The target was a CVNH domain-containing protein from leotiomyceta.

Target sequence: MKTTFTSVFAATAALASTASAFSITNCVTGQYKNFGEAGNKKCQNFNAGNSLTYDSNKGLTLRAFQGTDCQGASFTTTVQNACQGAPFTVLSVIAN

Starting minibinder sequence: GLHYDKTVDITLPEYSLEAQELMIKEMEEIVKKYKGKTVLVRIRYVDKNGNLLPPKEQLILVRVKPDGTPEYTQLIPPPPAQ

Here is the predicted structure of the unmutated complex.
């Protein structure tokens, strides 16, 4: 009997995890990071460049920052699932 | 309530990475000029002949803090490129 293991719990865990997660892709480099549910409402250091995609399963609002640690110039957007330009190079983000 | 001190119009070539780089340079000039002000920036896209590309209007609110730090809010996204 080999069924086990992954089909039900993995699907359930994956749905719970991905249903709350947010992620960013740098559209120029292709670099991608999923910050998970644990990353929501916390500043995340990530070089998203000046063209990024944003995906939030909870539909949170993205605030992207020119500095690390969510410092400096900021850009607020609700656009998801498409590359969009930021008016500066993004070095940190928070989804609220 | 949307409040702003100034309106600035930016004209860009049709959507491209080059147009995005130009937008960044234009925004830097706005930020230098309007320290302590809130600026409504209307962005329009044109083809190589200068014809306005419908419906290509993007609207960004730029709050420039007294220390010069800009806060940008996308009010109307660029037309979907999807």
């Amino acid at each position: 009997m080999k069924t086990t293991f992954t089909s039900v719990f993995a699907a359930t865990a994956a749905l719970a995890s991905t249903a709350s997660a947010f992620s960013i892709t740098n559209c120029v480099t292709g670099q991608y990071k999923n910050f998970g549910e644990a990353g929501n409402k916390k500043c995340q250091n990530f070089n998203a460049g000046n063209s990024l995609t944003y995906d939030s399963n909870k539909g949170l609002t993205l605030r992207a920052f020119q500095g690390t640690d969510c410092q400096g110039a900021s850009f607020t957007t609700t656009v998801q699932n498409a590359c969009q330009g930021a008016p500066f190079t993004v070095l940190s983000v928070i989804a609220n | 309530g949307l409040h702003y001190d100034k309106t600035v119009d930016i004209t860009l070539p049709e959507y491209s990475l080059e147009a995005q780089e130009l937008m960044i340079k234009e925004m830097e000039e706005i930020v230098k000029k309007y320290k302590g002000k809130t600026v409504l920036v209307r962005i329009r896209y044109v083809d190589k002949n200068g014809n306005l590309l419908p419906p290509k209007e993007q609207l960004i609110l730029v709050r420039v803090k007294p220390d010069g730090t800009p806060e940008y809010t996308q009010l109307i996204p660029p037309p979907p490129a999807q």

Nothing here rests on a binding experiment; every structure and outcome was predicted by computation.

## Step 1: Position 15

The first mutation changed binder tyrosine 15 to phenylalanine, at a loop position that only grazed target Cys83. It was computed to be unfavorable, so the starting sequence remained the working design.

Phe15 lay against target Ser51, Cys83 and Gln84, and packing increased at other binder positions. However, binder Gln74 lost its hydrogen bonds to target Thr77 and Gln84, and binder Thr69 left target Gly72. These losses may have outweighed the added packing.

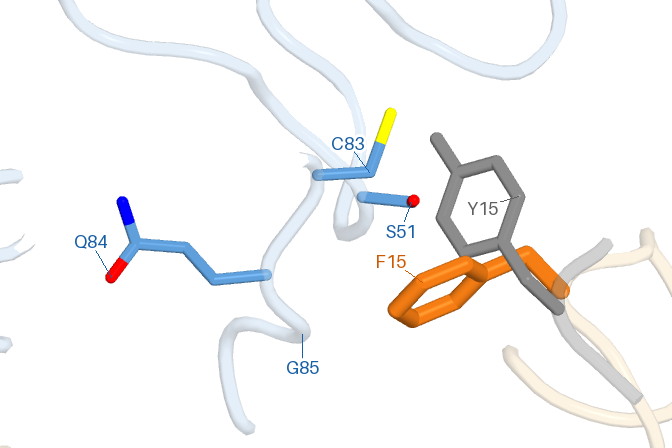
Tyrosine 15 (gray, overlaid on the new pose) to phenylalanine (orange), with target Ser51, Cys83, Gln84 and Gly85 in blue. In every panel, a dashed line is a polar contact in that particular model; the text goes by what most predictions agree on, which may be fewer bonds.

## Step 2: Position 70

Binder Pro70, in a loop, rested on target Ala73 and formed a backbone hydrogen bond with target Ser74. Mutating proline 70 to glutamine was computed to be strongly unfavorable, and proline stayed.

Gln70 preserved both interactions, while binder Tyr15 gained contact with target Gln84 and binder Thr69 lost target Gly72. These small shifts did not explain so large a penalty.

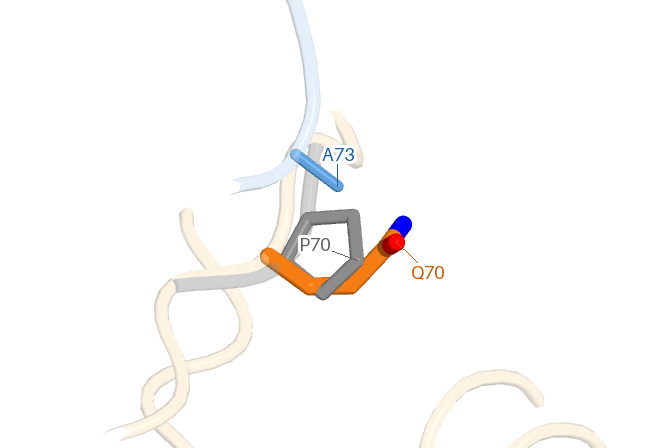
Proline 70 to glutamine, beside target Ala73.

## Step 3: Position 74

This step changed glutamine 74 to tryptophan in the binder's fourth strand. The glutamine touched target Phe75 and Thr77, paired with the backbone of Thr76, and hydrogen-bonded to Thr77 and Gln84.

The computed effect was highly unfavorable, and the mutation was dropped. The variant could not be placed reliably on the target, perhaps because the bulky indole fitted poorly where a slender amide had lain.

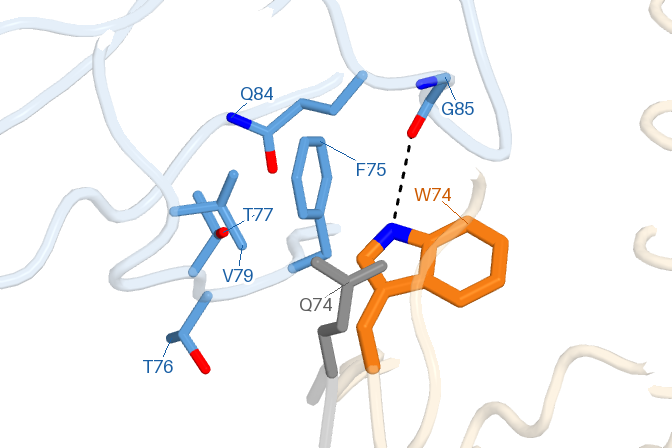
Glutamine 74 to tryptophan, near target Phe75, Thr76, Thr77 and Gln84.

## Step 4: Position 72

On the same binder strand, Tyr72 made backbone hydrogen bonds with target Ser74 and Thr76 and nestled against Phe75, Pro87 and Phe88. The mutation of tyrosine 72 to leucine was computed to be very unfavorable, leaving the working design unchanged.

No dependable binding arrangement emerged. Although leucine is hydrophobic, it probably could not replace a broad, flat ring among the target's aromatic and proline rings.

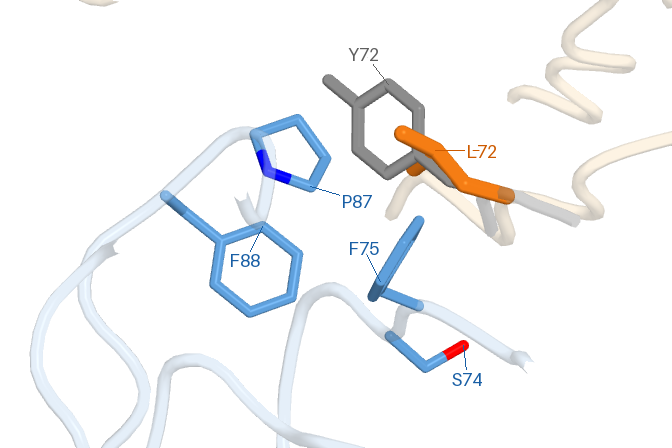
Tyrosine 72 to leucine, overlaid on the earlier pose with target Ser74, Phe75, Pro87 and Phe88.

## Step 5: Position 72

Next came tyrosine 72 to serine, again replacing the binder ring that met target Phe75, Pro87 and Phe88. This too was computed to be strongly unfavorable and was discarded.

The binder's placement was again uncertain. Serine offers a hydroxyl but almost no packing surface, which suggested that a hydroxyl without the ring was not enough.

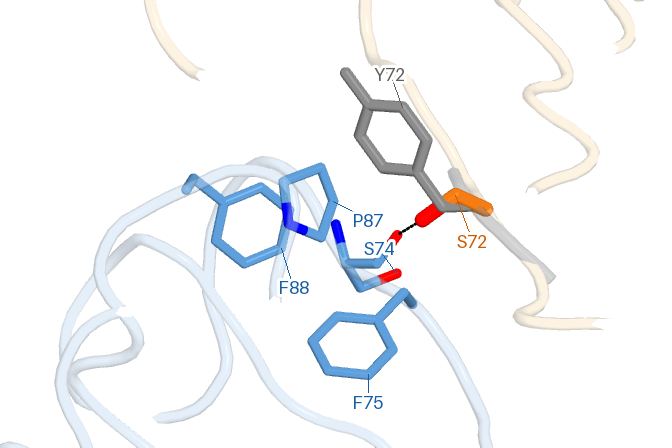
Tyrosine 72 to serine, with target Ser74, Phe75, Pro87 and Phe88.

## Step 6: Position 81

Near the binder's C-terminus, the mutation of alanine 81 to leucine altered a loop residue that had no consistent contact with the target. It was computed to be favorable, and Leu81 entered the working design.

The leucine reached target Cys83. Its longer nonpolar side chain plausibly covered a patch of surface that alanine's methyl group could not.

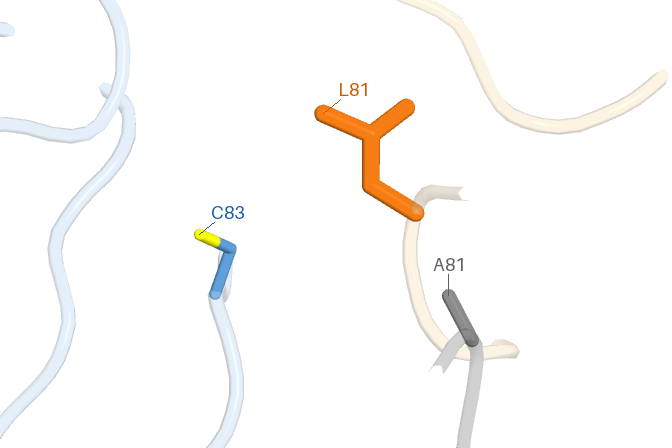
Alanine 81 to leucine beside target Cys83, with the old binder overlaid on the new pose.

## Step 7: Positions 71 and 74

Two binder mutations came together: glutamate 71 to histidine and glutamine 74 to leucine. In the working design, Glu71 only brushed target Ser74, while Gln74 touched target Phe75 and kept its hydrogen bonds to Thr76, Thr77 and Gln84.

The pair was computed to be unfavorable by a wide margin, and neither was kept. No reliable complex was predicted. Losing the glutamine's amide may have hurt, as may losing the glutamate's charge, but the two effects could not be separated.

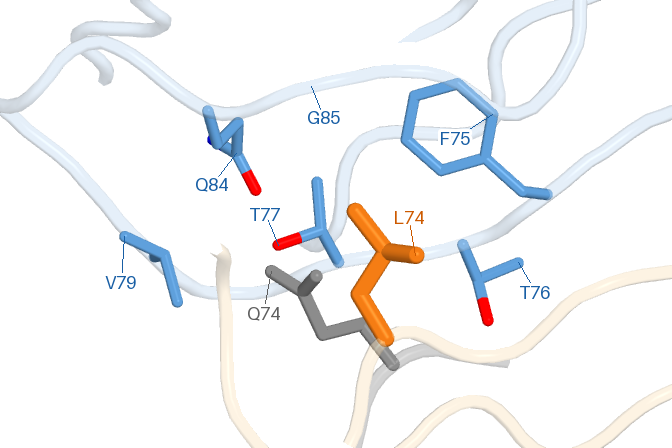
Glutamine 74 to leucine, near target Phe75, Thr76, Thr77 and Gln84.

## Step 8: Position 20

In the binder's first helix, Gln20 lay against target Gly85 and hydrogen-bonded to the backbone of Ala86. Changing glutamine 20 to histidine had a strongly unfavorable computed effect, so glutamine remained.

His20 hydrogen-bonded to the backbones of target Asn50 and Ala86 and touched Gly85. Elsewhere, binder Tyr15 and Gln74 lost hydrogen bonds to target Gly85 and Thr77, respectively, and binder Ile24 parted from target Asn50. The ring may have won its own contacts at the expense of the surrounding interface.

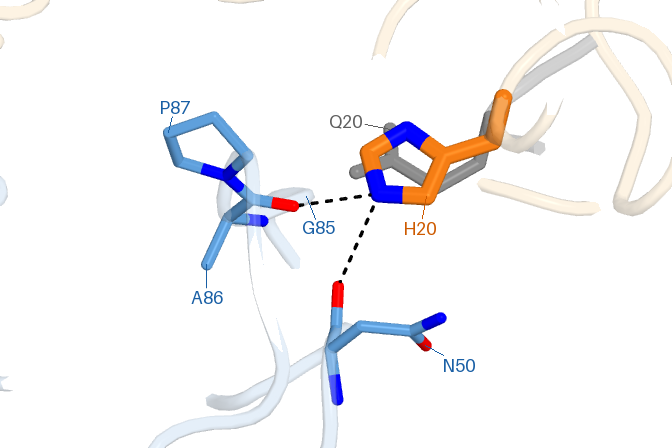
Glutamine 20 to histidine, with target Asn50, Gly85, Ala86 and Pro87.

## Step 9: Position 74

The mutation of glutamine 74 to isoleucine replaced the binder residue that met target Phe75 and hydrogen-bonded to Thr76, Thr77 and Gln84. It was computed to be highly unfavorable and was set aside.

As with tryptophan, the prediction gave no trustworthy placement. The site seemed to prefer glutamine's flexible stem and polar tip to hydrophobic bulk.

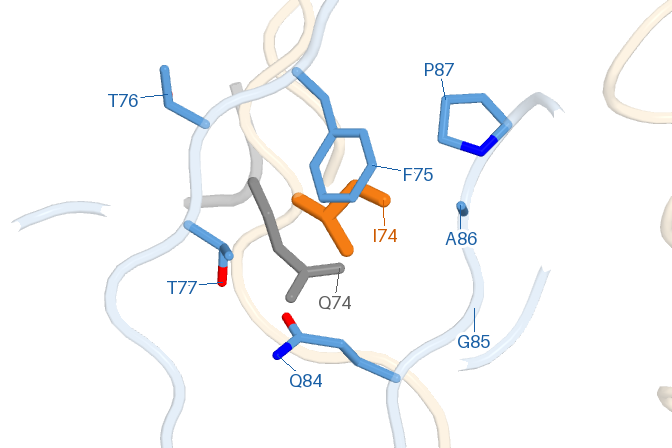
Glutamine 74 to isoleucine, near target Phe75, Thr76, Thr77 and Gln84.

## Step 10: Positions 15 and 70

This step combined tyrosine 15 to aspartate with proline 70 to asparagine. Binder Tyr15 had been hydrogen-bonding to the backbone of target Gly85, while binder Pro70 touched target Ala73 and paired with the Ser74 backbone. Together the mutations were computed to be favorable, and both joined the working design.

Asp15 had no persistent target contact, and Asn70 kept only the backbone bond. Binder Met23 now met target Gly85 and Ala86. Binder Gln74 lost its hydrogen bonds to target Thr77 and Gln84 but reached Val79, which binder Pro77 no longer touched. Removing the tyrosine may have let the helix settle against the target, although neither mutation could be credited alone.

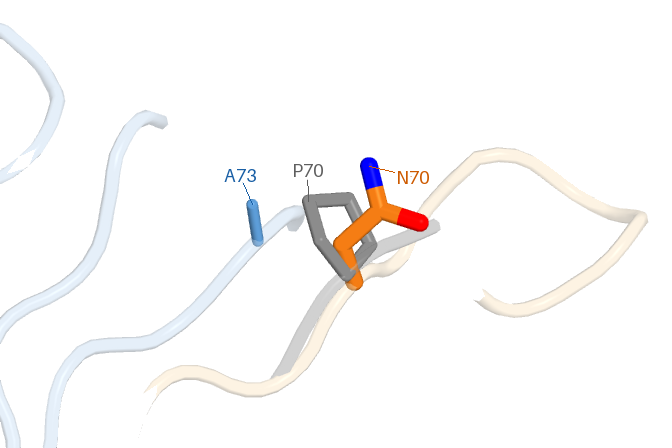
Proline 70 to asparagine, beside target Ala73.

## Step 11: Position 70

Binder Asn70 met the target only through its backbone bond with Ser74. When the mutation of asparagine 70 to threonine was modelled, it came out unfavorable, and asparagine was retained.

Thr70 kept that bond. Binder Tyr72 gained packing with target Ser74, but binder Thr69 lost target Gly72. Threonine branches close to the backbone and may have shifted the loop.

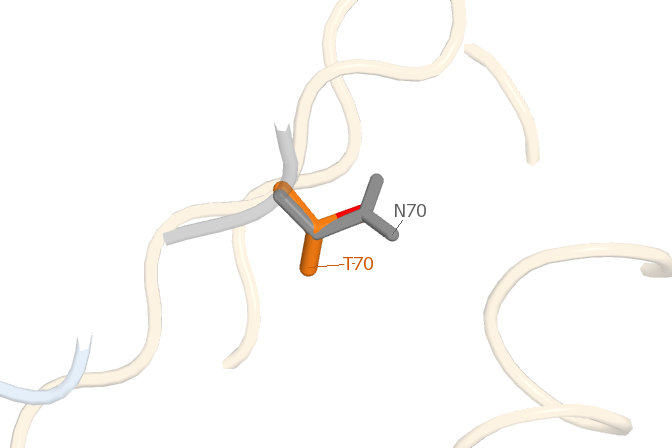
Asparagine 70 to threonine, with no target residue near enough to be shown.

## Step 12: Position 20

The next mutation was glutamine 20 to phenylalanine. By now, this binder glutamine only skimmed target Asn50, Ser51, Gly85 and Ala86. The change was computed to be very unfavorable and was not carried forward.

Phe20 pressed against target Ser51, Gln84 and Gly85, and binder Met23 gained target Pro87. The added contacts did not explain the penalty, though the similar histidine result suggested that a ring suited this rather polar spot poorly.

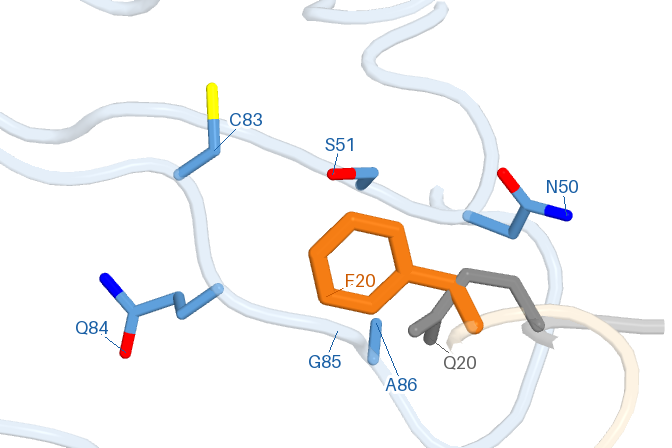
Glutamine 20 to phenylalanine, near target Asn50, Ser51, Gln84 and Gly85.

## Step 13: Positions 23 and 70

Methionine 23 to valine was paired with asparagine 70 to serine. Met23, on the binder helix, covered target Gly85 and Ala86, and binder Asn70 bonded to the backbone of target Ser74.

The computed outcome was strongly unfavorable, so the working design stood. The variant had no well-defined position on the target. Valine is shorter than methionine and less suited to helices, but the serine could also have been responsible.

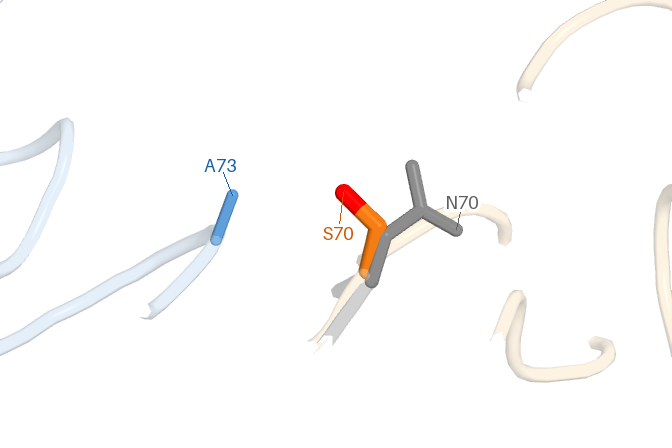
Asparagine 70 to serine, beside target Ala73.

## Step 14: Position 72

Binder Tyr72 still paired with target Ser74 and Thr76 and sat among Phe75, Pro87 and Phe88. Changing tyrosine 72 to arginine was computed to be highly unfavorable, and tyrosine stayed.

No convincing complex emerged. Arginine is large, but it probably failed to mimic the ring while bringing a charge into a nonpolar patch.

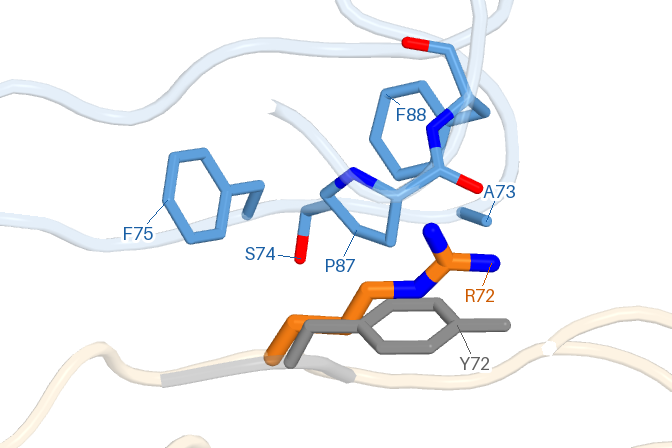
Tyrosine 72 to arginine, overlaid on the earlier pose near target Phe75, Pro87 and Phe88.

## Step 15: Position 20

The mutation of glutamine 20 to asparagine shortened a binder side chain that lightly touched target Asn50, Ser51, Gly85 and Ala86. Computed to be favorable, it became part of the working design.

Asn20 made only glancing contact with target Asn50, Ser51 and Gly85, so no new interaction explained the gain. A smaller amide may simply have been easier to accommodate between helix and target.

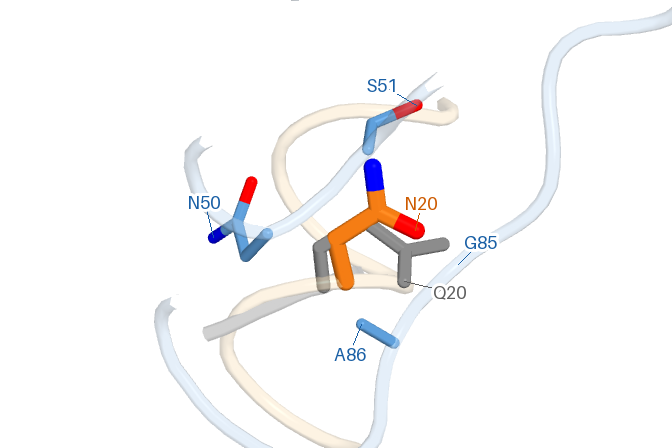
Glutamine 20 to asparagine, with target Asn50, Ser51, Gly85 and Ala86.

## Step 16: Positions 20 and 70

This step joined asparagine 20 to aspartate with asparagine 70 to tryptophan. Binder Asn20 grazed target Asn50, Ser51 and Gly85, and binder Asn70 held the backbone bond to target Ser74.

The combination was computed to be strongly unfavorable, and both asparagines were kept. The binding mode could not be predicted with confidence. A negative charge near target backbone carbonyls, a bulky ring in the loop, or both may have been the cause.

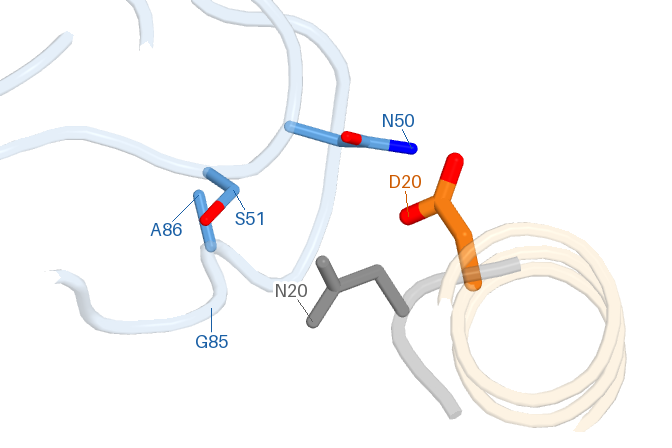
Asparagine 20 to aspartate, overlaid on the earlier pose with target Asn50, Ser51, Gly85 and Ala86.

## The resulting design

The best design in the series was the working design from step 15, carrying Asp15, Asn20, Asn70 and Leu81. It was computed to be far more favorable than the start, with a confidently predicted interface.

Final sequence: GLHYDKTVDITLPEDSLEANELMIKEMEEIVKKYKGKTVLVRIRYVDKNGNLLPPKEQLILVRVKPDGTNEYTQLIPPPPLQ

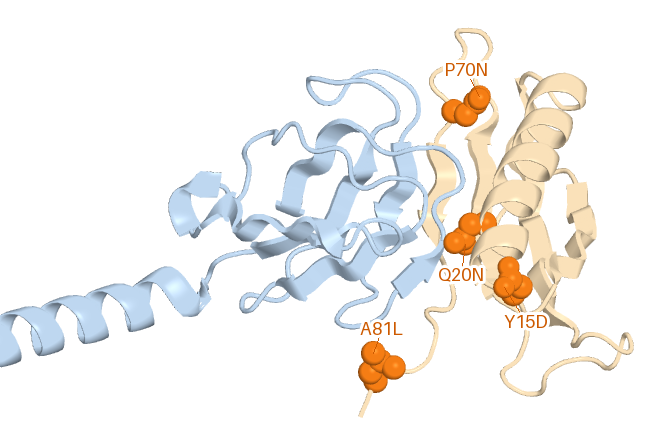
The final complex, with the target pale blue, the binder pale orange and the side chains that differ from the start as orange spheres.

## What the predictions favored

The predictions favored a binder whose residues 70, 72 and 74 paired, backbone to backbone, with target Ser74 and Thr76. Along this stretch they preferred the aromatic Tyr72 against target Phe75, Pro87 and Phe88, and the slender, polar Gln74 against target Phe75 and Thr77. The glutamine's side-chain hydrogen bonds were absent from the final model, so its shape may have mattered too. Alongside, binder Glu71 formed a salt bridge with target Arg63, and binder Thr69 touched target Gly72.

The binder helix supplied nonpolar contacts: Leu17 with target Val28, Met23 with target Gly85, Ile24 with target Asn50, Pro87 and Phe88, and Met27 with target Pro87. At binder position 20, a small neutral amide fared best. Leu81 was favorable, although its contact with target Cys83 did not appear in the final interface, and Asp15 and Asn70 were shown to improve on the starting residues only as a pair.

The predictions argued against replacing the ring at binder position 72 with an aliphatic, small or charged side chain, and against hydrophobic bulk at 74, rings at 20, and glutamine or threonine at 70, even where a mutation added contacts.